# Fitting a minibinder to a HIT family protein

How does a small protein grip a surface that is both greasy and charged? The target, a HIT family protein from Hyphomicrobiales, presents leucines and aromatic rings on helices, with acidic side chains close by. A binder must cover the nonpolar surface while leaving those charges either water or a partner.

Target sequence: MEIPPHFHVVETAGWLVNHRMNSALPGYLMIGSKTDTTDLSDLSVNALAEFGPLLARAQSALKQELNAQRVYIGRYGHTPGYPIHFHVIPIYDWVEELFWKDARYRLLANFAEGPGETATDGAELTLFVWREFCERAIPPPITGPSVSEAIQLLRDTMVFPAL

Starting minibinder, 70 residues: QQVIWRFTKNQAEIYLYQVRKRVREANESGKANIKEEMEYDEEKGILTIRLKRSDGKTLTIIIIIREDDN

A model of the two together, with the target as the first chain:
Amino acid sequence: MEIPPHFHVVETAGWLVNHRMNSALPGYLMIGSKTDTTDLSDLSVNALAEFGPLLARAQSALKQELNAQRVYIGRYGHTPGYPIHFHVIPIYDWVEELFWKDARYRLLANFAEGPGETATDGAELTLFVWREFCERAIPPPITGPSVSEAIQLLRDTMVFPAL
Amino acid sequence: QQVIWRFTKNQAEIYLYQVRKRVREANESGKANIKEEMEYDEEKGILTIRLKRSDGKTLTIIIIIREDDN
């Protein structure tokens, strides 16, 4: 699947960083391999060497420019034929507030643990982000920069490496 | 009590892991004795998880499996 250039944030020899096309959550990035392979061991030494610094830069940009409190990083897809890609998900305080107010996500914890749920479960919050910001036709209202504004801020930050 | 989710297969796997983790942690703490039953209707794509606490309270989780998005 070709990703439209207006979603591109930064590109290296081995990787493309783009805003996730179906995400209404500003700053939800994908880091995808340019190599058409599904196994990490099949990546070139250079692509592997690029990945760590690129990921660190993405996390820093999301925290510094968009005020993400945390950044969730995951590889989930195992669909045959899809290249390696990582989800880089900014977790904003306002998103976490919406998650805690959503009774559907409190039922399991309340049943299993009783009173005392005090920490956000990262897997459940990730499901919340997917369902509410990537799959709903009308996502919750956005606080802060729009998707387009976030892309531009991240381009400005991540395209000026110290190299 | 009942909750209904519509998840892709990947999302259902993540959520099922969380259900089992929370149940295991509650049982290991000694504060609960939660029994877990699972039923999968392959024809309809519906996973049903029934949790029953020793005090008789129940939670039914229904997961309707939908096609993966790209």

All structures and binding outcomes here are computed, and none is measured.

## L to S at position 51, K to M at position 57

Q: On the binder's strands, L51 rests against target F111 and K57 grazes it. What do S51 and M57 do to affinity?

A: They lower predicted affinity, so the starting design stays. S51 still meets F111, and M57 only brushes it. Small, polar serine probably covers the ring less well, though the two effects cannot be separated.

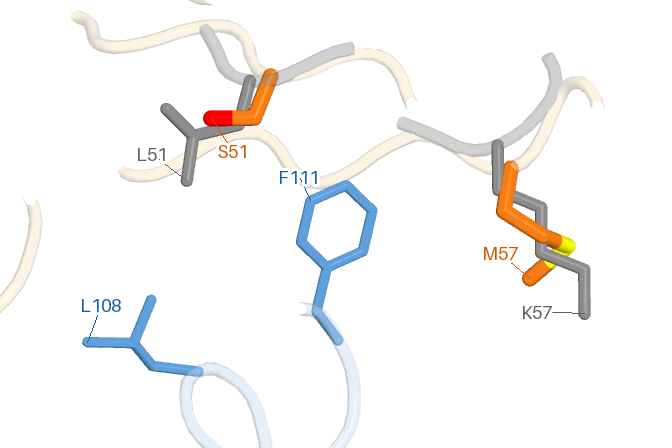
L to S at 51 and K to M at 57, old side chains gray and new ones orange, with target L108 and F111 in blue. In every panel, a dashed line is a polar contact in that particular model; some don't hold up in repeat predictions, and the text doesn't count them.

## Q to D at position 1, F to P at position 7

Q: In the binder's first strand, Q1 touches target L107 and F7 touches target R131. Are D1 and P7 likely to help or hurt?

A: They are predicted to hurt badly. D1 scarcely reaches L107, and P7 has no stable contact. Binder W5 leaves target R104 and Y105, and binder R6 loses its backbone hydrogen bond to R131. Proline, lacking a backbone NH, may distort the strand.

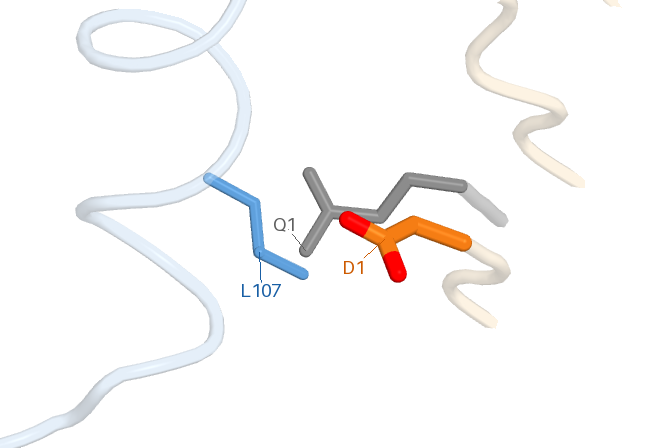
Q to D at 1, beside target L107.

## R to M at position 53, R to H at position 66

Q: Binder R53 lies against target F111 and hydrogen-bonds to its backbone, while R66, in a binder loop, pairs with target E135. How does a mutant with M53 and H66 compare with the best design so far?

A: It is a large predicted step backward. M53 touches F111 without the hydrogen bond, and H66 loses the salt bridge. Either loss could matter, and a new bridge from binder K57 to target E113 apparently cannot compensate.

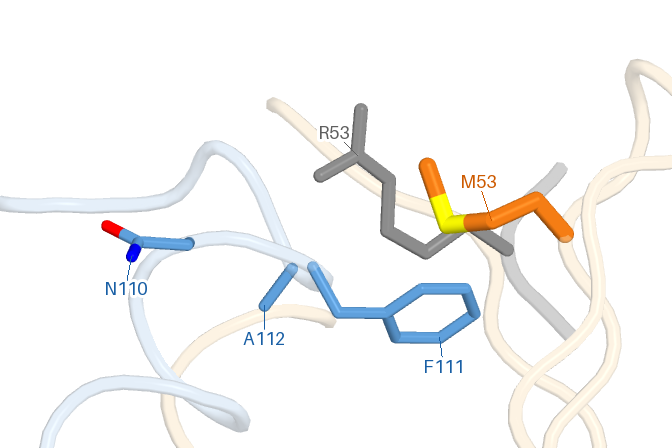
R to M at 53, with target N110, F111 and A112.

## V to I at position 19, R to L at position 53

Q: V19, on the binder's helix, touches target L108, and binder R53 holds target F111. What do I19 and L53 do to the interaction?

A: They loosen it greatly in the model. I19 loses steady contact, and L53 meets F111 without bonding to its backbone. Both nonpolar replacements of R53 fare poorly, suggesting that this bond matters, although neither comes alone.

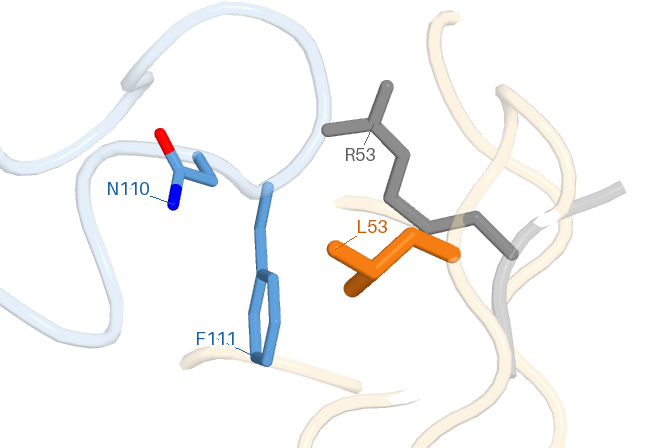
R to L at 53, with target N110 and F111 and the old binder overlaid on the new pose.

## L to I at position 59, I to A at position 61

Q: In the binder's fourth strand, L59 contacts target L108 and F111, and I61 skims L108. How do I59 and A61 affect the bound state?

A: The modelled bound state is destabilised. I59 trades L108 for target L107, A61 has no lasting contact, and binder I34 leaves F111. Altered branching and a shorter side chain probably disturb the nonpolar fit.

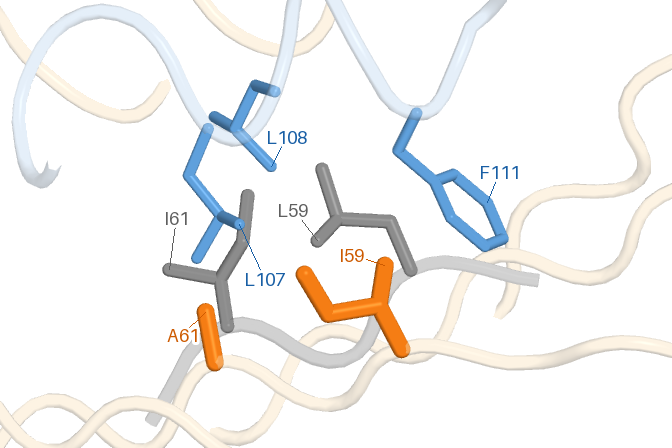
L to I at 59 and I to A at 61, with target L107, L108 and F111.

## Q to Y at position 11

Q: On the binder's helix, Q11 sits against target L127 and W130 and hydrogen-bonds to target E135. What does tyrosine do to affinity?

A: It lowers predicted affinity. Y11 touches all three residues but makes no hydrogen bond to E135. Its bulky ring may fit awkwardly against that carboxylate.

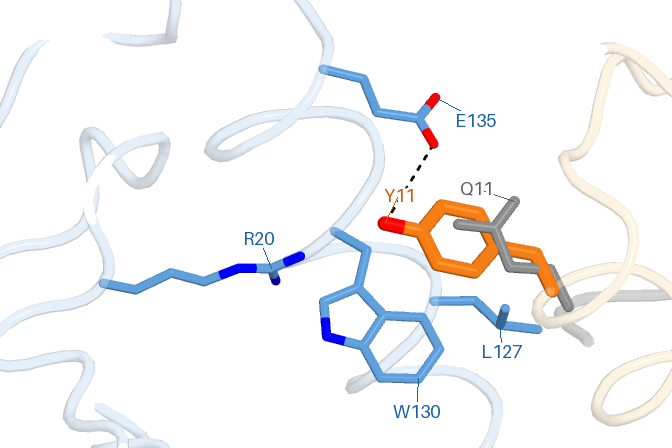
Q to Y at 11, among target R20, L127, W130 and E135.

## N to V at position 70

Q: The binder's terminal N70 just brushes target Y82. Is valine likely to help or hurt?

A: The predicted interaction stays about the same, and the mutation is not kept. V70 settles against Y82, but a contact at a presumably mobile chain end may be worth little.

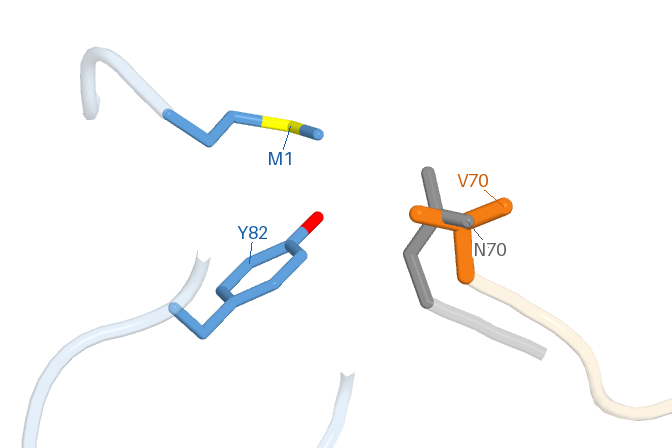
N to V at 70, near target M1 and Y82.

## Q to I at position 11

Q: Binder Q11 contacts target L127, W130 and E135. How does the isoleucine mutant compare with the best design so far?

A: It is predicted to be roughly equal, so Q11 stays. I11 keeps L127 and W130 but loses the E135 hydrogen bond. Binder Q18 gains a hydrogen bond to target E124, while binder R6 loses its own to target R131. The E135 bond thus seems dispensable, pointing to size or shape as tyrosine's problem.

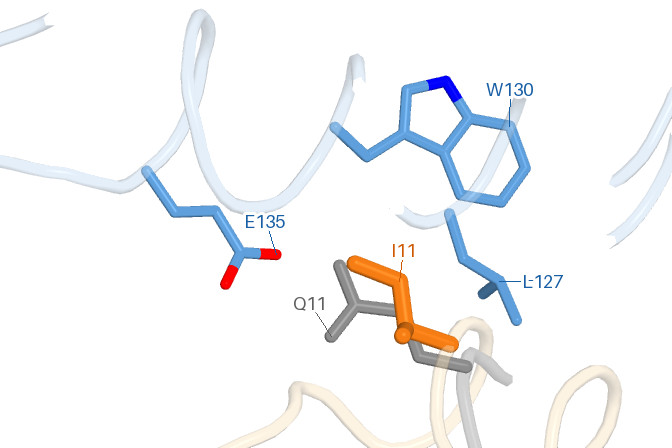
Q to I at 11, with target L127, W130 and E135.

## Q to V at position 18, K to R at position 57

Q: On the binder's helix, Q18 hydrogen-bonds to target D121 and touches target A123, while binder K57 grazes target F111. What do V18 and R57 do to the interaction?

A: They tighten the predicted interaction, and both are carried forward. V18 rests against target E124 and R57 forms a salt bridge with target E113, though binder Q1 leaves target L107. The gain could come from packing, charge pairing or both.

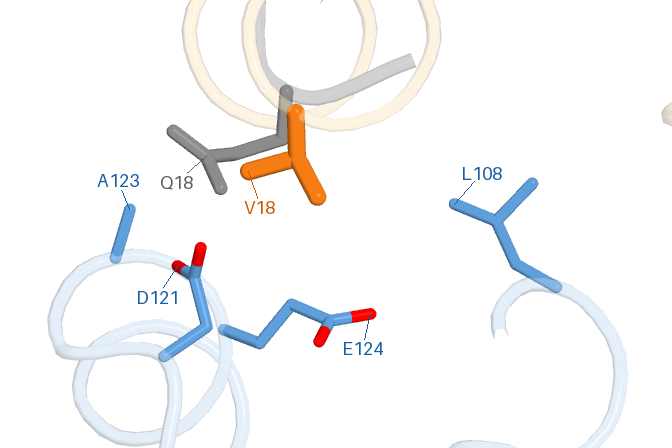
Q to V at 18, with target L108, D121, A123 and E124.

## E to R at position 25, N to V at position 70

Q: E25, on the binder's helix, now has no steady partner, and binder N70 barely reaches target N22. How do R25 and V70 affect the bound state?

A: The computed bound state is stabilised, and both are kept. R25 pairs with target E113, while V70 makes no stable contact. Reversing a negative charge near an acidic loop is the likelier explanation, since V70 alone changes little in the starting design, but R25 is not tested alone.

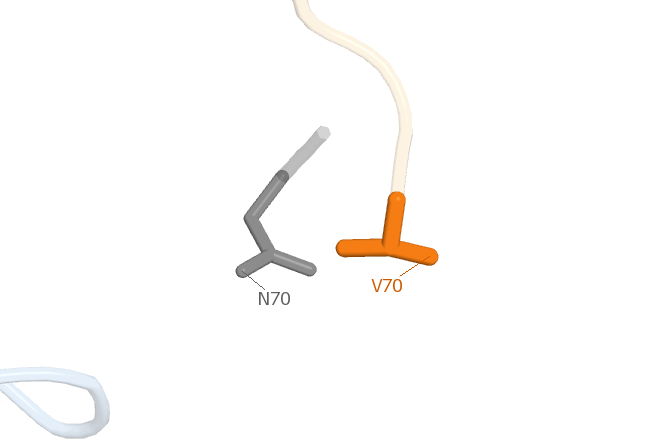
N to V at 70, with the old binder overlaid on the new pose and no target residue close enough to draw.

## K to R at position 31

Q: K31 sits in a binder loop without regular target contact. What does arginine do to affinity?

A: It leaves predicted affinity about unchanged, so K31 stays. R31 finds no partner either, which probably explains why this swap of like charges matters little.

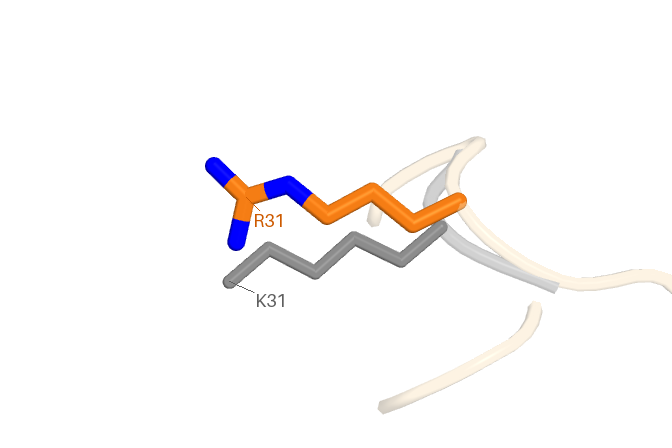
K to R at 31, with no target residue near enough to show.

## R to S at position 25, L to T at position 51

Q: Binder R25 pairs with target E113, and binder L51 lies against target F111. Are S25 and T51 likely to help or hurt?

A: They are expected to hurt. S25 loses the salt bridge, and T51 still meets F111 but offers less nonpolar surface. Both changes plausibly contribute.

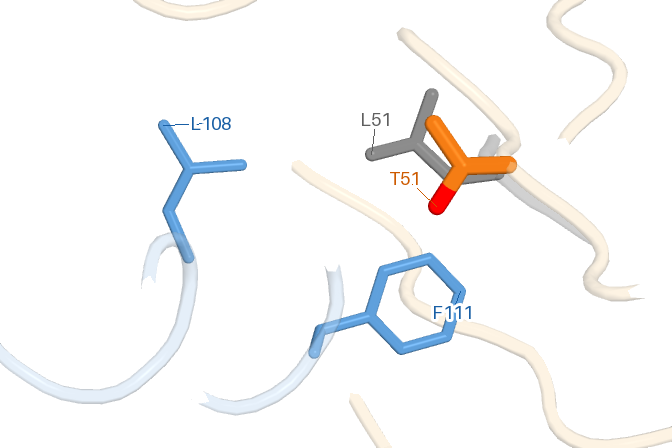
L to T at 51, beside target L108 and F111.

## Y to F at position 15, R to G at position 22

Q: On the binder's helix, Y15 touches target L127, while R22 lies across target L108 and A109 and pairs with target E113, E117 and E124. How does a mutant with F15 and G22 compare with the best design so far?

A: It is a predicted step backward. F15 keeps L127, but G22 only grazes L108. Binder V19 and L59 leave L108, and binder R53 and R57 replace R25 at E113. Losing R22's salt bridges is the likely cost, and glycine may also weaken the helix.

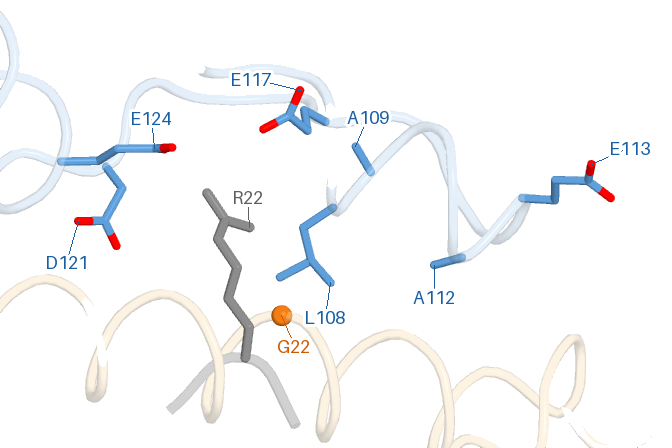
R to G at 22, with target L108, E113, E117 and E124.

## L to V at position 51

Q: Binder L51 meets target F111 from the third strand. What does valine do to the interaction?

A: It loosens the modelled interaction. V51 touches target L108 as well as F111, but binder I34 leaves F111, and binder R22 and R25 lose their bridges to target E113. Together with the serine and threonine mutants, this suggests that leucine's length and shape help seat the interface.

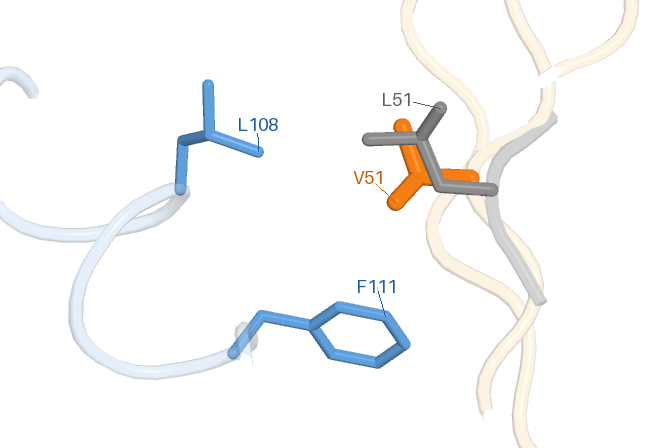
L to V at 51, beside target L108 and F111.

## D to G at position 68

Q: D68, in the binder's tail, has no steady target contact. How does glycine affect the bound state?

A: The predicted bound state is stabilised, and G68 is kept despite having no steady contact either. Elsewhere, binder F7, Y15 and R22 gain packing against target L127, L108 and E113 respectively. Local contacts do not explain the gain; added flexibility or reduced negative charge might.

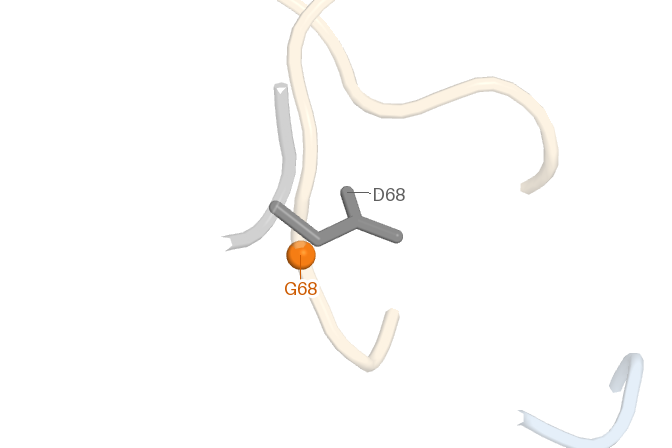
D to G at 68, with no target residue in drawing range.

## R to Q at position 22, D to S at position 69

Q: Binder R22 bridges target E113, E117 and E124, and binder D69, in the tail, pairs with target R20. What do Q22 and S69 do to affinity?

A: They lower predicted affinity and are dropped. Q22 touches only target L108, S69 hydrogen-bonds to R20, and binder R25 loses E113. Neutral side chains probably cannot replace these charge pairs, though each mutation's share is unknown.

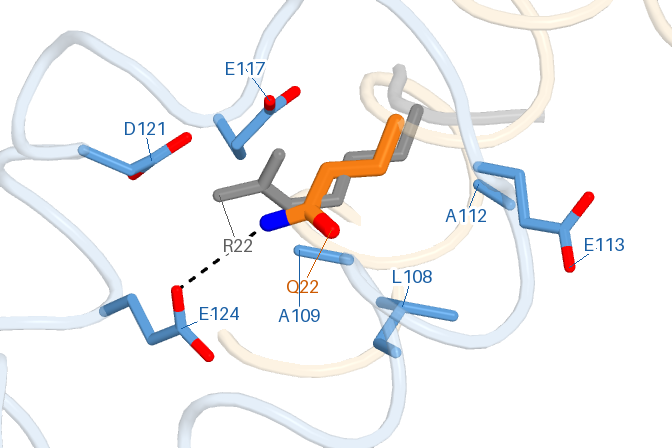
R to Q at 22, with target L108, E113, E117 and E124.

## What the target wants from a binder

The best design overall carries V18, R25, R57, G68 and V70. It is predicted to bind far better than the start, with a confidently modelled interface.

Final sequence: QQVIWRFTKNQAEIYLYVVRKRVRRANESGKANIKEEMEYDEEKGILTIRLKRSDGRTLTIIIIIREGDV

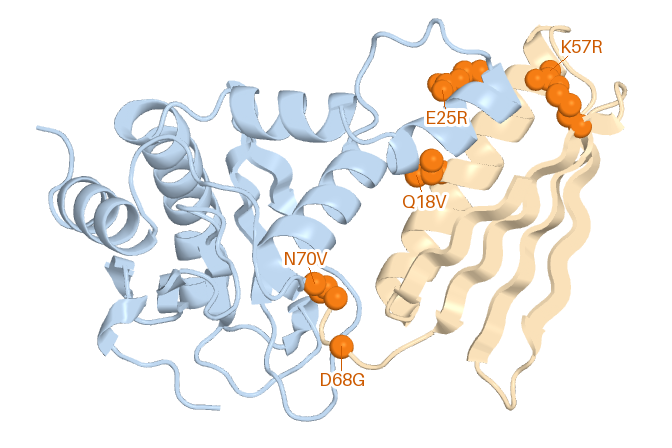
The final complex, target pale blue and binder pale orange, with side chains that differ from the start as orange spheres.

The predictions favor a closely fitted nonpolar centre. Binder I34, L51 and L59 surround target F111, with binder R53 bonding to its backbone. Binder Y15 and V19 cover target L108, binder I14 meets target L127 and W130, and binder W5 and F7 lie against target R131. Position 11 accepts glutamine or isoleucine.

Around that centre, they favor complementary charge: arginines at binder positions 22 and 25 facing the acidic patch around target E113, with binder R66 and D69 pairing with target E135 and R20 respectively.

They disfavor a shorter side chain at binder position 51 and tyrosine at 11. On the less certain evidence of paired mutations, they also argue against proline in the first strand, reshaping positions 59 and 61, and removing arginine at 22 or 53.